The target is a carboxymuconolactone decarboxylase family protein from Hyphomicrobiales, or possibly one domain of it. The binder is an antibody Fv.

Target sequence: MAIDLDRIPSTYLQDYHPEVGDSFKAMRQAIATGPLDYETCEYIVIASFAQAGFEEPLKIHVTRMLNRGTPIANVKHAVEVTLGATTPLFAVVRALRWIDEAVAENAKA

Starting Fv: VH: EVKLEESGGGLVQPGGSMKLSCAASGFKFELFILDWVRQSPEKGLEWVAEIEDDYYGYATNYAESVKGRFTISRDDSRSVVYLQMNNLKPEDTGIYYCTGRALYYWGQGTTLTVSS VL: DIVLTQSPASLAVSLGQRATISCRASESVKSGSINKLNWFQQKAGQPPKFLIYAASELASGVPARFSGSGSGTDFSLIIHPVEEDDTAVYFCQQNKSDHPTFGGGTKLEIK

The two are predicted to dock like this:
Amino acid sequence: MAIDLDRIPSTYLQDYHPEVGDSFKAMRQAIATGPLDYETCEYIVIASFAQAGFEEPLKIHVTRMLNRGTPIANVKHAVEVTLGATTPLFAVVRALRWIDEAVAENAKA
Amino acid sequence: EVKLEESGGGLVQPGGSMKLSCAASGFKFELFILDWVRQSPEKGLEWVAEIEDDYYGYATNYAESVKGRFTISRDDSRSVVYLQMNNLKPEDTGIYYCTGRALYYWGQGTTLTVSS
Amino acid sequence: DIVLTQSPASLAVSLGQRATISCRASESVKSGSINKLNWFQQKAGQPPKFLIYAASELASGVPARFSGSGSGTDFSLIIHPVEEDDTAVYFCQQNKSDHPTFGGGTKLEIK
């Protein structure tokens, strides 16, 4: 079975090494059973990706939030909240630009 | 261009079974929530079932009126969502729409008629 | 389930005027800061078309003459100015709960 090289990272891993990929997804599902709602969890995750400079996973999660009807302003604000704490100005702005790119890519689809 | 194309509708007797399919293209199917929504003159628009993306374990939800009788599933490699309908009742009659991106994209619908 | 009650059931509005369609929810559809209330347009023989999400956010390609307002349980769809192409049935829909529900619809006619 050929591996689709355009798959998102978690699905790529699931195709390549199912036991590892399935375990990762099961862990994510278990985390989601906690008391925070979906949007709150995703705001925290997106802010973490912005701080780390992880473009691809940030855009994937932003796309999912937009597809669930989360306003763009809320997605951007989740990144902005970390400015002045642990996320420097350039990392915040870089992530805001990545969000704009994800919006543009999603509108083209 | 986003396209959703339902198939599998038709006439079936009460107590029967039917499986609807929806072929999708023009978007990253694996990132989307998929739903089935039905419409009838008697009940209007009625959400039927939802399946989340793989990242959230393909979690499913069902309208109470179909719970235990209907099963939604998806095959991300083929970009298809399914609705398996068992123990069909006359009140299940209607146009069934496949939807994507949390009801943002809609197909043209396929008609199910449950009648003796 | 959250019941959505639309009013009026039908509405006739002169070309160029304002149409206002109301939707009342049996309980709040607000989740955090987001009102999980959408609006759809359905023309005869067509599937519903997405107009507004999160109470007031216009979907891509929707003209600015459409707008939404409200919070919690009380929402409005406003069309101003009304054009002939706006003849349709309009539905509100909530996705706050795990069981999305639709309003009964409001038929808009241009006189």
């Amino acid at each position: 079975m050929a591996i689709d090289l355009d798959r998102i990272p978690s699905t790529y891993l699931q195709d390549y090494h199912p036991e590892v990929g399935d375990s990762f997804k099961a862990m994510r599902q278990a985390i989601a059973t906690g008391p925070l709602d979906y949007e709150t969890c995703e705001y925290i995750v997106i802010a973490s990706f912005a701080q780390a400079g992880f473009e691809e996973p940030l855009k994937i999660h932003v796309t999912r939030m937009l597809n669930r009807g989360t306003p763009i302003a809320n997605v951007k604000h989740a990144v902005e909240v970390t400015l002045g704490a642990t996320t420097p100005l350039f990392a915040v702005v870089r992530a805001l630009r990545w969000i704009d790119e994800a919006v543009a890519e999603n509108a083209k689809a | 261009e986003v396209k959703l194309e339902e198939s599998g509708g038709g006439l079936v007797q009460p107590g029967g079974s039917m499986k609807l399919s929806c072929a999708a293209s023009g978007f990253k199917f694996e990132l989307f929530i998929l739903d089935w929504v039905r419409q009838s003159p008697e009940k209007g628009l009625e959400w039927v079932a939802e399946i989340e993306d793989d990242y959230y374990g393909y979690a499913t939800n069902y309208a109470e009126s179909v719970k235990g009788r209907f099963t939604i599933s998806r095959d991300d490699s083929r970009s298809v969502v399914y609705l398996q309908m068992n123990n069909l009742k006359p009140e299940d009659t209607g146009i069934y729409y496949c939807t994507g991106r949390a009801l943002y994209y809609w197909g043209q619908g396929t008609t199910l008629t449950v009648s003796s | 389930d959250i019941v959505l009650t639309q009013s009026p059931a039908s509405l006739a509005v002169s070309l160029g005027q304002r149409a206002t369609i109301s939707c009342r929810a049996s309980e709040s559809v607000k989740s955090g800061s987001i009102n999980k209330l959408n609006w759809f347009q359905q023309k005869a023989g067509q599937p519903p078309k997405f107009l507004i999400y999160a109470a007031s956010e216009l979907a891509s390609g929707v003209p600015a003459r459409f707008s939404g307002s409200g919070s919690g349980t009380d929402f409005s769809l406003i069309i101003h100015p009304v054009e002939e192409d706006d003849t349709a049935v309009y539905f509100c829909q909530q996705n706050k709960s795990d069981h999305p529900t639709f309003g009964g619809g409001t038929k808009l006619e241009i006189k």

The site is mostly helical, taking in K25 to A32, Y38 to Y43 and H61 to R68, along with the loop from G69 to P71. Binder residues carry H: for the heavy chain or L: for the light chain, and target residues have no prefix. Numbering runs sequentially along each chain and follows no antibody scheme.

All structures and binding effects here are computed, not measured. Each round makes one or two swaps in the parent sequence, the best design so far.

## Round 1: H:G57W/L:S33G

H:G57 lies in CDR-H2 and L:S33 in CDR-L1. The starting Fv cannot be placed reliably on the target, so neither has contacts to describe.

The pair ranks better and becomes the parent sequence. H:W57 rests against R28, Q29 and A32, while L:G33 makes no consistent contact. A broad indole ring can cover alanine and the aliphatic stems of long polar side chains, which may anchor the Fv, though this round cannot separate the two swaps.

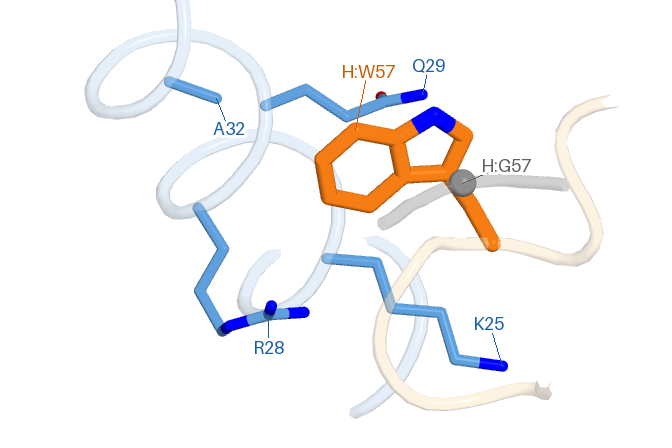
H:G57W beside K25, R28, Q29 and A32, with the old side chain in gray, the new one in orange and target residues in blue. Dashes in these pictures mark polar contacts in a single prediction; some don't hold up in repeat predictions, and the text doesn't count them.

## Round 2: L:I34F

L:I34, in CDR-L1, sits against E39 and P71.

Predicted binding is greatly improved, and the swap is carried forward. L:F34 keeps both contacts and adds G69 and T70. The backbones of L:G32 and L:G33 gain hydrogen bonds to Y43 and N74, although H:L31 eases off T63 and L:E57 leaves P71. The flat ring probably covers the target loop more fully than branched isoleucine, helping CDR-L1 settle.

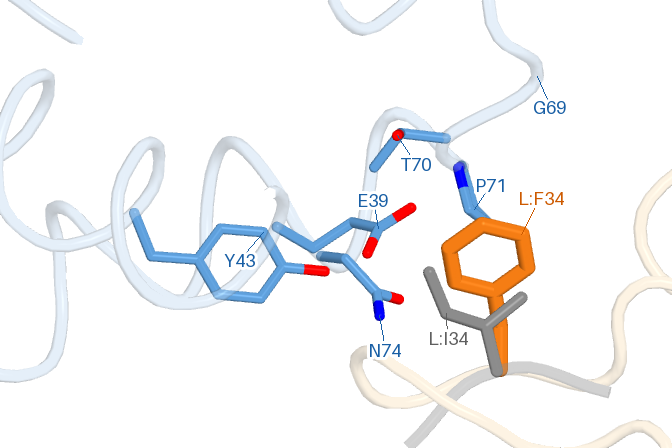
L:I34F with E39, Y43, G69, T70, P71 and N74.

## Round 3: H:L31H/L:G33S

H:L31, in CDR-H1, only grazes I8, T63, R64 and N67. L:G33 bonds to N74 through its backbone.

This variant ranks far worse and is dropped. H:H31 lies against I8, L:S33 hydrogen-bonds to N74, and H:D54 gains bonds to S10 and T11. However, H:Y55 loses its packing and backbone bond with R28, and L:G32 loses Y43. The new polar contacts apparently fail to repay those losses, and either swap could be responsible.

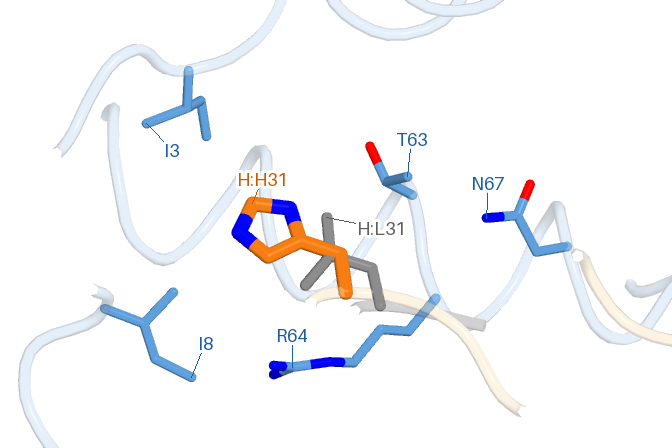
H:L31H with I3, I8, T63, R64 and N67.

## Round 4: H:E52A/L:F34Q

H:E52, in CDR-H2, forms a salt bridge with R68. L:F34 covers E39 and G69 to P71.

The modelled interaction gets much weaker, so the parent sequence stays. The Fv no longer has a dependable position on the target. Alanine removes a charge pair and glutamine replaces a ring with a flexible polar chain, and either loss might unseat it.

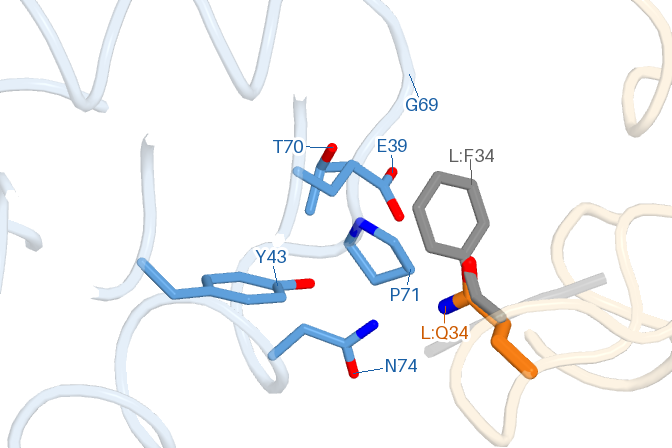
L:F34Q with E39, Y43, G69, T70, P71 and N74.

## Round 5: L:G33K

L:G33 has no side chain and reaches N74 with a backbone hydrogen bond.

Lysine here ranks far worse and is rejected. It finds no lasting partner, L:G32 loses Y43, L:F34 leaves E39, and H:R101 loses its bond to N67. New heavy-chain bonds to N67 and A109 do not compensate. Glycine may allow a close approach or a backbone shape that other residues disturb, which would also fit the serine variant in round 3.

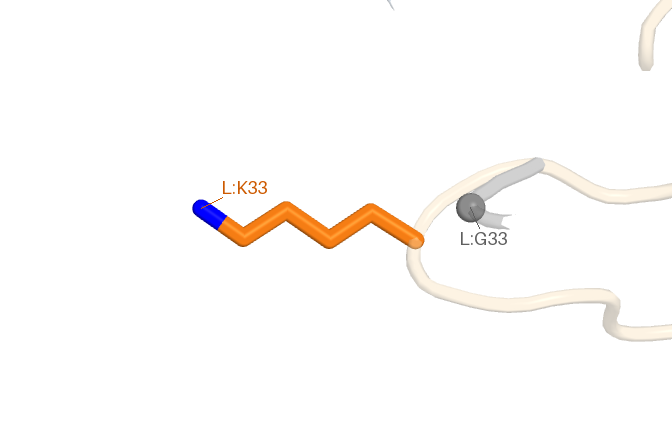
L:G33K, with the old binder laid onto the new pose and no target residue near enough to draw.

## Round 6: H:L31H/H:Y105V

H:L31 lightly touches I8, T63, R64 and N67, and H:Y105 in CDR-H3 just brushes A109.

Predicted binding is reduced, and neither swap is kept. H:H31 skims I8 and N67, and H:V105 has no regular contact. Elsewhere, H:Y55 loses its backbone bond to R28 and H:W57 slips off A32. Both histidine variants lose that R28 bond, hinting at an effect on neighbouring CDR-H2, but histidine is never tested alone.

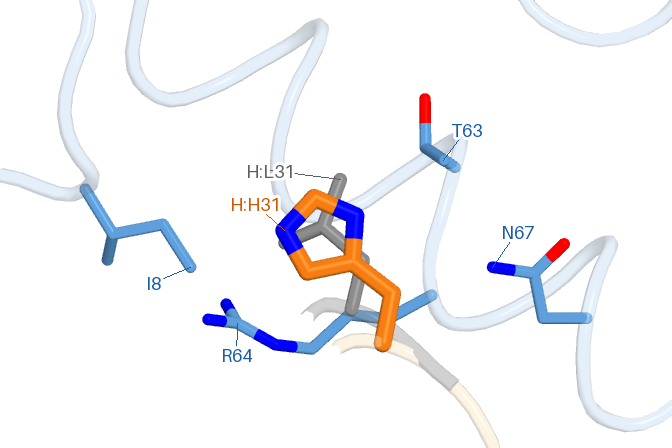
H:L31H with I8, T63, R64 and N67.

## Round 7: H:W57G/H:R101F

H:W57 lies across R28, Q29 and A32. H:R101, in CDR-H3, both presses against N67 and hydrogen-bonds to it.

The result is a much weaker modelled interaction, and the parent sequence stands. H:G57 only grazes Q29, while H:F101 meets L66 and N67 but cannot make arginine's hydrogen bond. H:L31 gains contacts, yet H:Y55 loses its backbone bond to R28 and L:Y53 leaves G69. The lost ring and the lost hydrogen bond may both contribute.

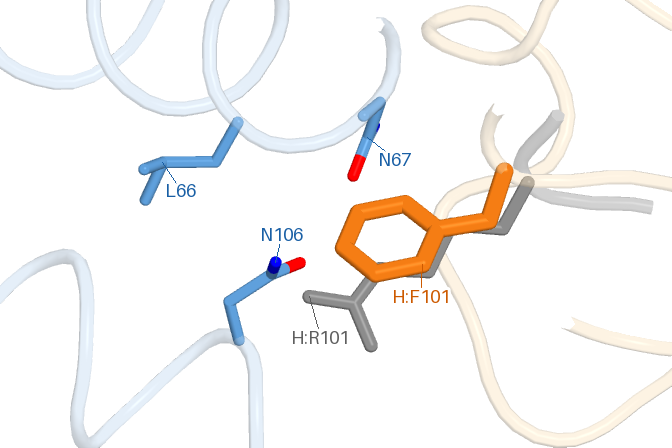
H:R101F with L66, N67 and N106.

## Round 8: H:W57G

The tryptophan covering R28, Q29 and A32 now reverts to glycine on its own.

The variant ranks worse and is set aside. Glycine makes only faint contact with K25 and Q29. This isolates a benefit of H:W57, most likely the helix surface it buries. The drop is smaller than in round 7, suggesting that H:R101F did additional harm there.

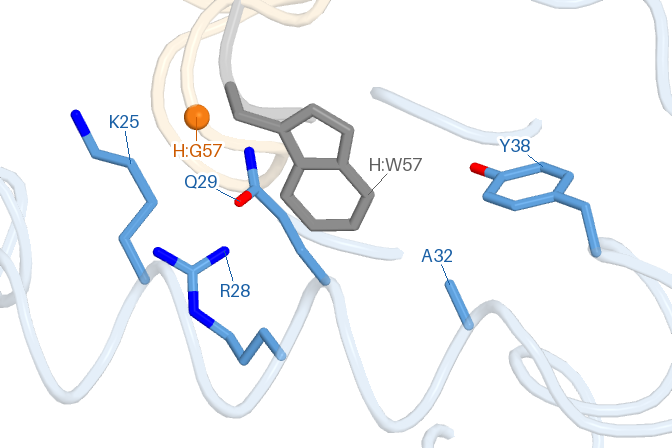
H:W57G with K25, R28, Q29, A32 and Y38.

## Round 9: L:K36L

L:K36, in CDR-L1, forms a salt bridge with E39.

Predicted binding is sharply reduced, so lysine stays. With leucine, the Fv's placement becomes uncertain. A shorter, uncharged side chain cannot pair with E39, and the effect of this single swap suggests that the salt bridge is a key anchor.

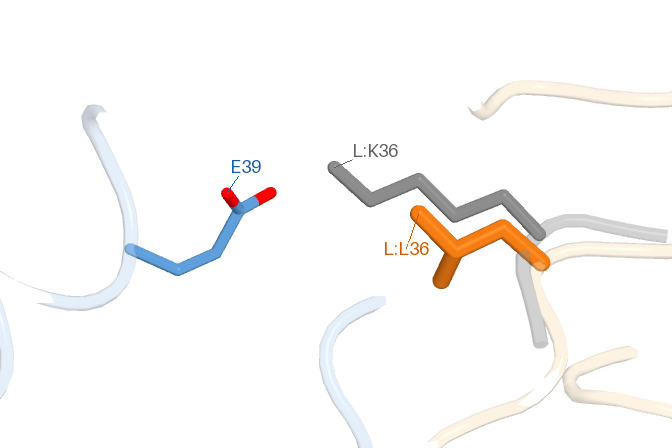
L:K36L beside E39, with the variant laid onto the earlier design's pose.

## Round 10: H:F27L

H:F27, in CDR-H1, has only a glancing contact with A109.

Predicted binding is essentially unchanged, and the parent sequence is retained. Leucine has no persistent target contact. The position seems peripheral enough that one hydrophobic residue can stand in for another.

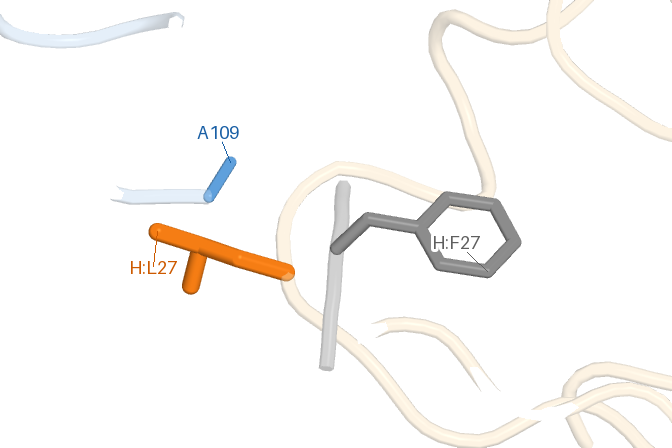
H:F27L with A109.

## Round 11: H:W57G/L:F34T

These swaps replace two rings, H:W57 on R28, Q29 and A32, and L:F34 on E39 and G69 to P71.

The design ranks far worse and is discarded. No trustworthy binding arrangement emerges. Since H:W57G alone cost less, L:F34T probably adds to the damage, with threonine too small to cover the loop.

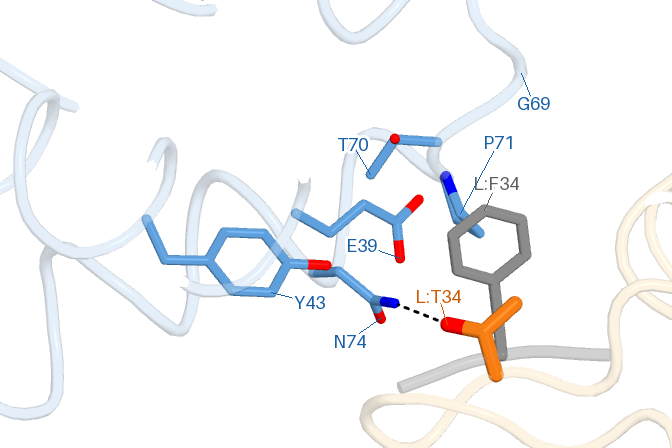
L:F34T with E39, Y43, G69, T70, P71 and N74.

## Round 12: L:A54G

L:A54, in CDR-L2, rests against P71.

The modelled interaction gets weaker, and alanine is kept. Glycine no longer holds contact with the target. Even one methyl group seems useful against the proline ring, though added backbone flexibility could also play a part.

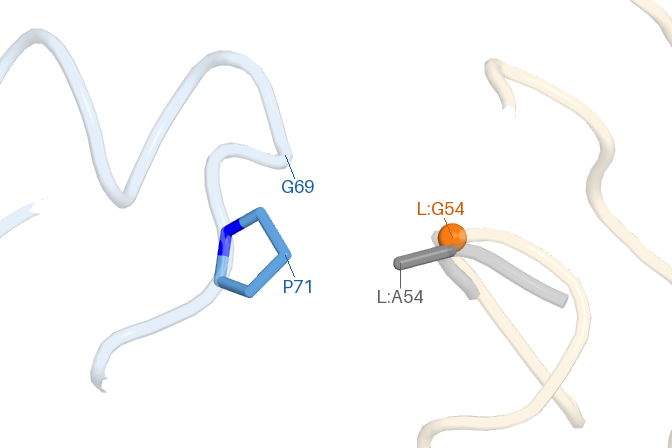
L:A54G with G69 and P71.

## Round 13: H:Y55W/L:A54R

H:Y55, in CDR-H2, lies against R28, H61 and R64, and hydrogen-bonds to R28 through both backbone and side chain. L:A54 touches P71.

Together the swaps rank far worse, leaving the parent sequence in place. H:W55 keeps the packing but trades the R28 bonds for one to E42. L:R54 still meets P71 and bonds to the G69 backbone. Despite gains by H:L31 and a bond from H:D54 to S10, the H:D54 salt bridge to K25 disappears, as do the contacts of L:G33 with N74 and L:Y53 with G69. The larger side chains may shift the Fv, but their effects cannot be told apart.

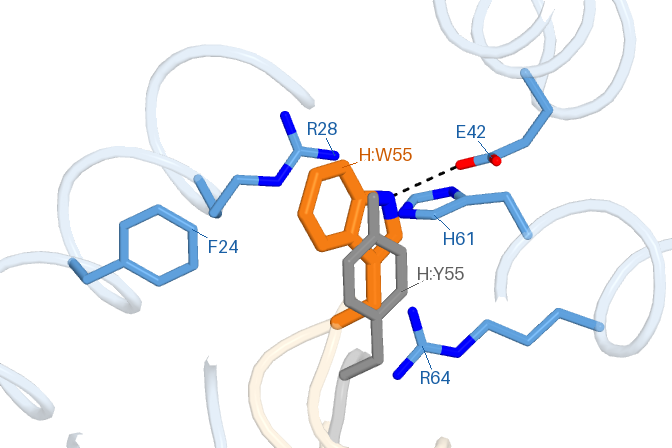
H:Y55W with F24, R28, E42, H61 and R64.

## Round 14: H:F32N/H:D53E

H:F32, in CDR-H1, leans on N67. H:D53, in CDR-H2, forms a salt bridge with R64.

Predicted binding is improved, and this pair becomes the parent sequence. H:N32 keeps the N67 contact, while H:E53 lies along R64 and bridges to both R64 and R68. New hydrogen bonds join the H:L31 backbone to N67 and H:Y56 to Y38, and H:Y55 reaches S10. Glutamate's extra methylene plausibly brings both arginines within range, although the asparagine may share the credit.

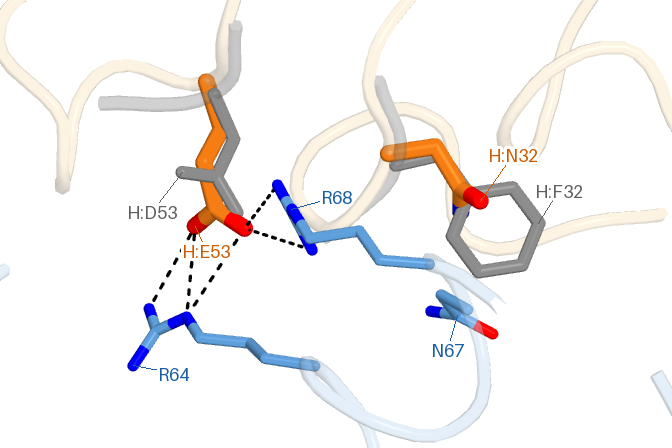
H:F32N/H:D53E with R64, N67 and R68.

## Round 15: H:E30D/L:F34W

H:E30, in CDR-H1, rests against the target's L5. L:F34 covers E39 and G69 to P71.

This combination ranks worse and is not adopted. The shorter H:D30 loses L5. L:W34 keeps the ring's contacts and adds a hydrogen bond to E39, and H:L31 and H:W57 each gain a contact. However, the backbone bonds from L:G32 to D37 and Y43 and from L:G33 to N74 all vanish. The bulkier ring may displace CDR-L1, though H:E30D could also account for the decline.

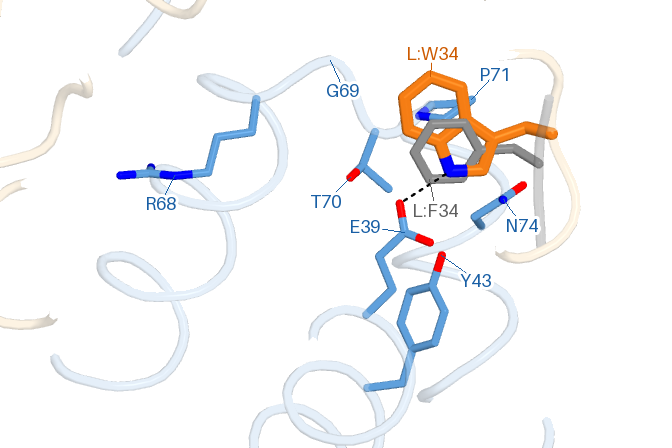
L:F34W with E39, Y43, R68, G69, T70, P71 and N74.

## What the target wants

The best design comes from round 14 and carries H:F32N/H:D53E/H:G57W/L:S33G/L:I34F. It ranks far better than the start, and its interface is modelled with confidence.

Final Fv: VH: EVKLEESGGGLVQPGGSMKLSCAASGFKFELNILDWVRQSPEKGLEWVAEIEEDYYWYATNYAESVKGRFTISRDDSRSVVYLQMNNLKPEDTGIYYCTGRALYYWGQGTTLTVSS VL: DIVLTQSPASLAVSLGQRATISCRASESVKSGGFNKLNWFQQKAGQPPKFLIYAASELASGVPARFSGSGSGTDFSLIIHPVEEDDTAVYFCQQNKSDHPTFGGGTKLEIK

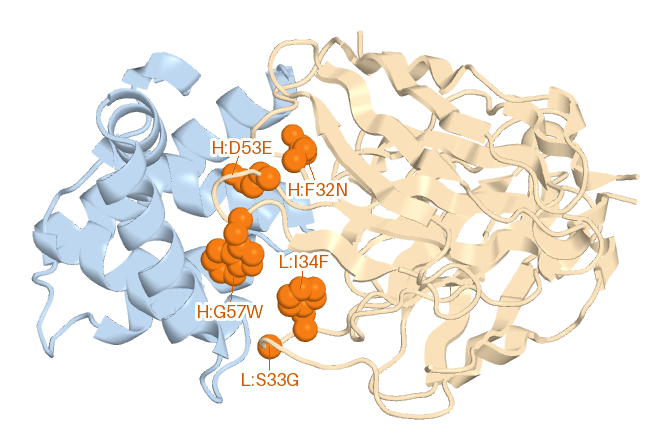
The whole final complex, with the target in pale blue, the binder in pale orange and side chains that differ from the start as orange spheres.

On the heavy chain, the predictions favor acidic and aromatic residues in CDR-H2. H:E52, H:E53 and H:D54 pair with the basic R68, R64 and K25. H:W57 covers the helix from K25 to A32, while H:Y55 and H:Y56 combine packing with hydrogen bonds to R28, H61 and Y38. N67 takes hydrogen bonds from H:R101 and the H:L31 backbone.

On the light chain, they favor phenylalanine at L:34 over G69 to P71, a positive charge at L:36 for E39, and alanine at L:54 against P71. Glycines at L:32 and L:33 offer backbone bonds to D37, Y43 and N74.

Single swaps argue against removing the L:K36 charge, putting lysine at L:33, or trimming H:W57 or L:A54 to glycine. Paired swaps cast less certain doubt on small or polar residues at L:34, tryptophan at L:34 or H:55, histidine at H:31, and loss of H:E52 or H:R101. Throughout, a new contact tends to bring no predicted benefit when the existing backbone bonds and salt bridges are lost along the way.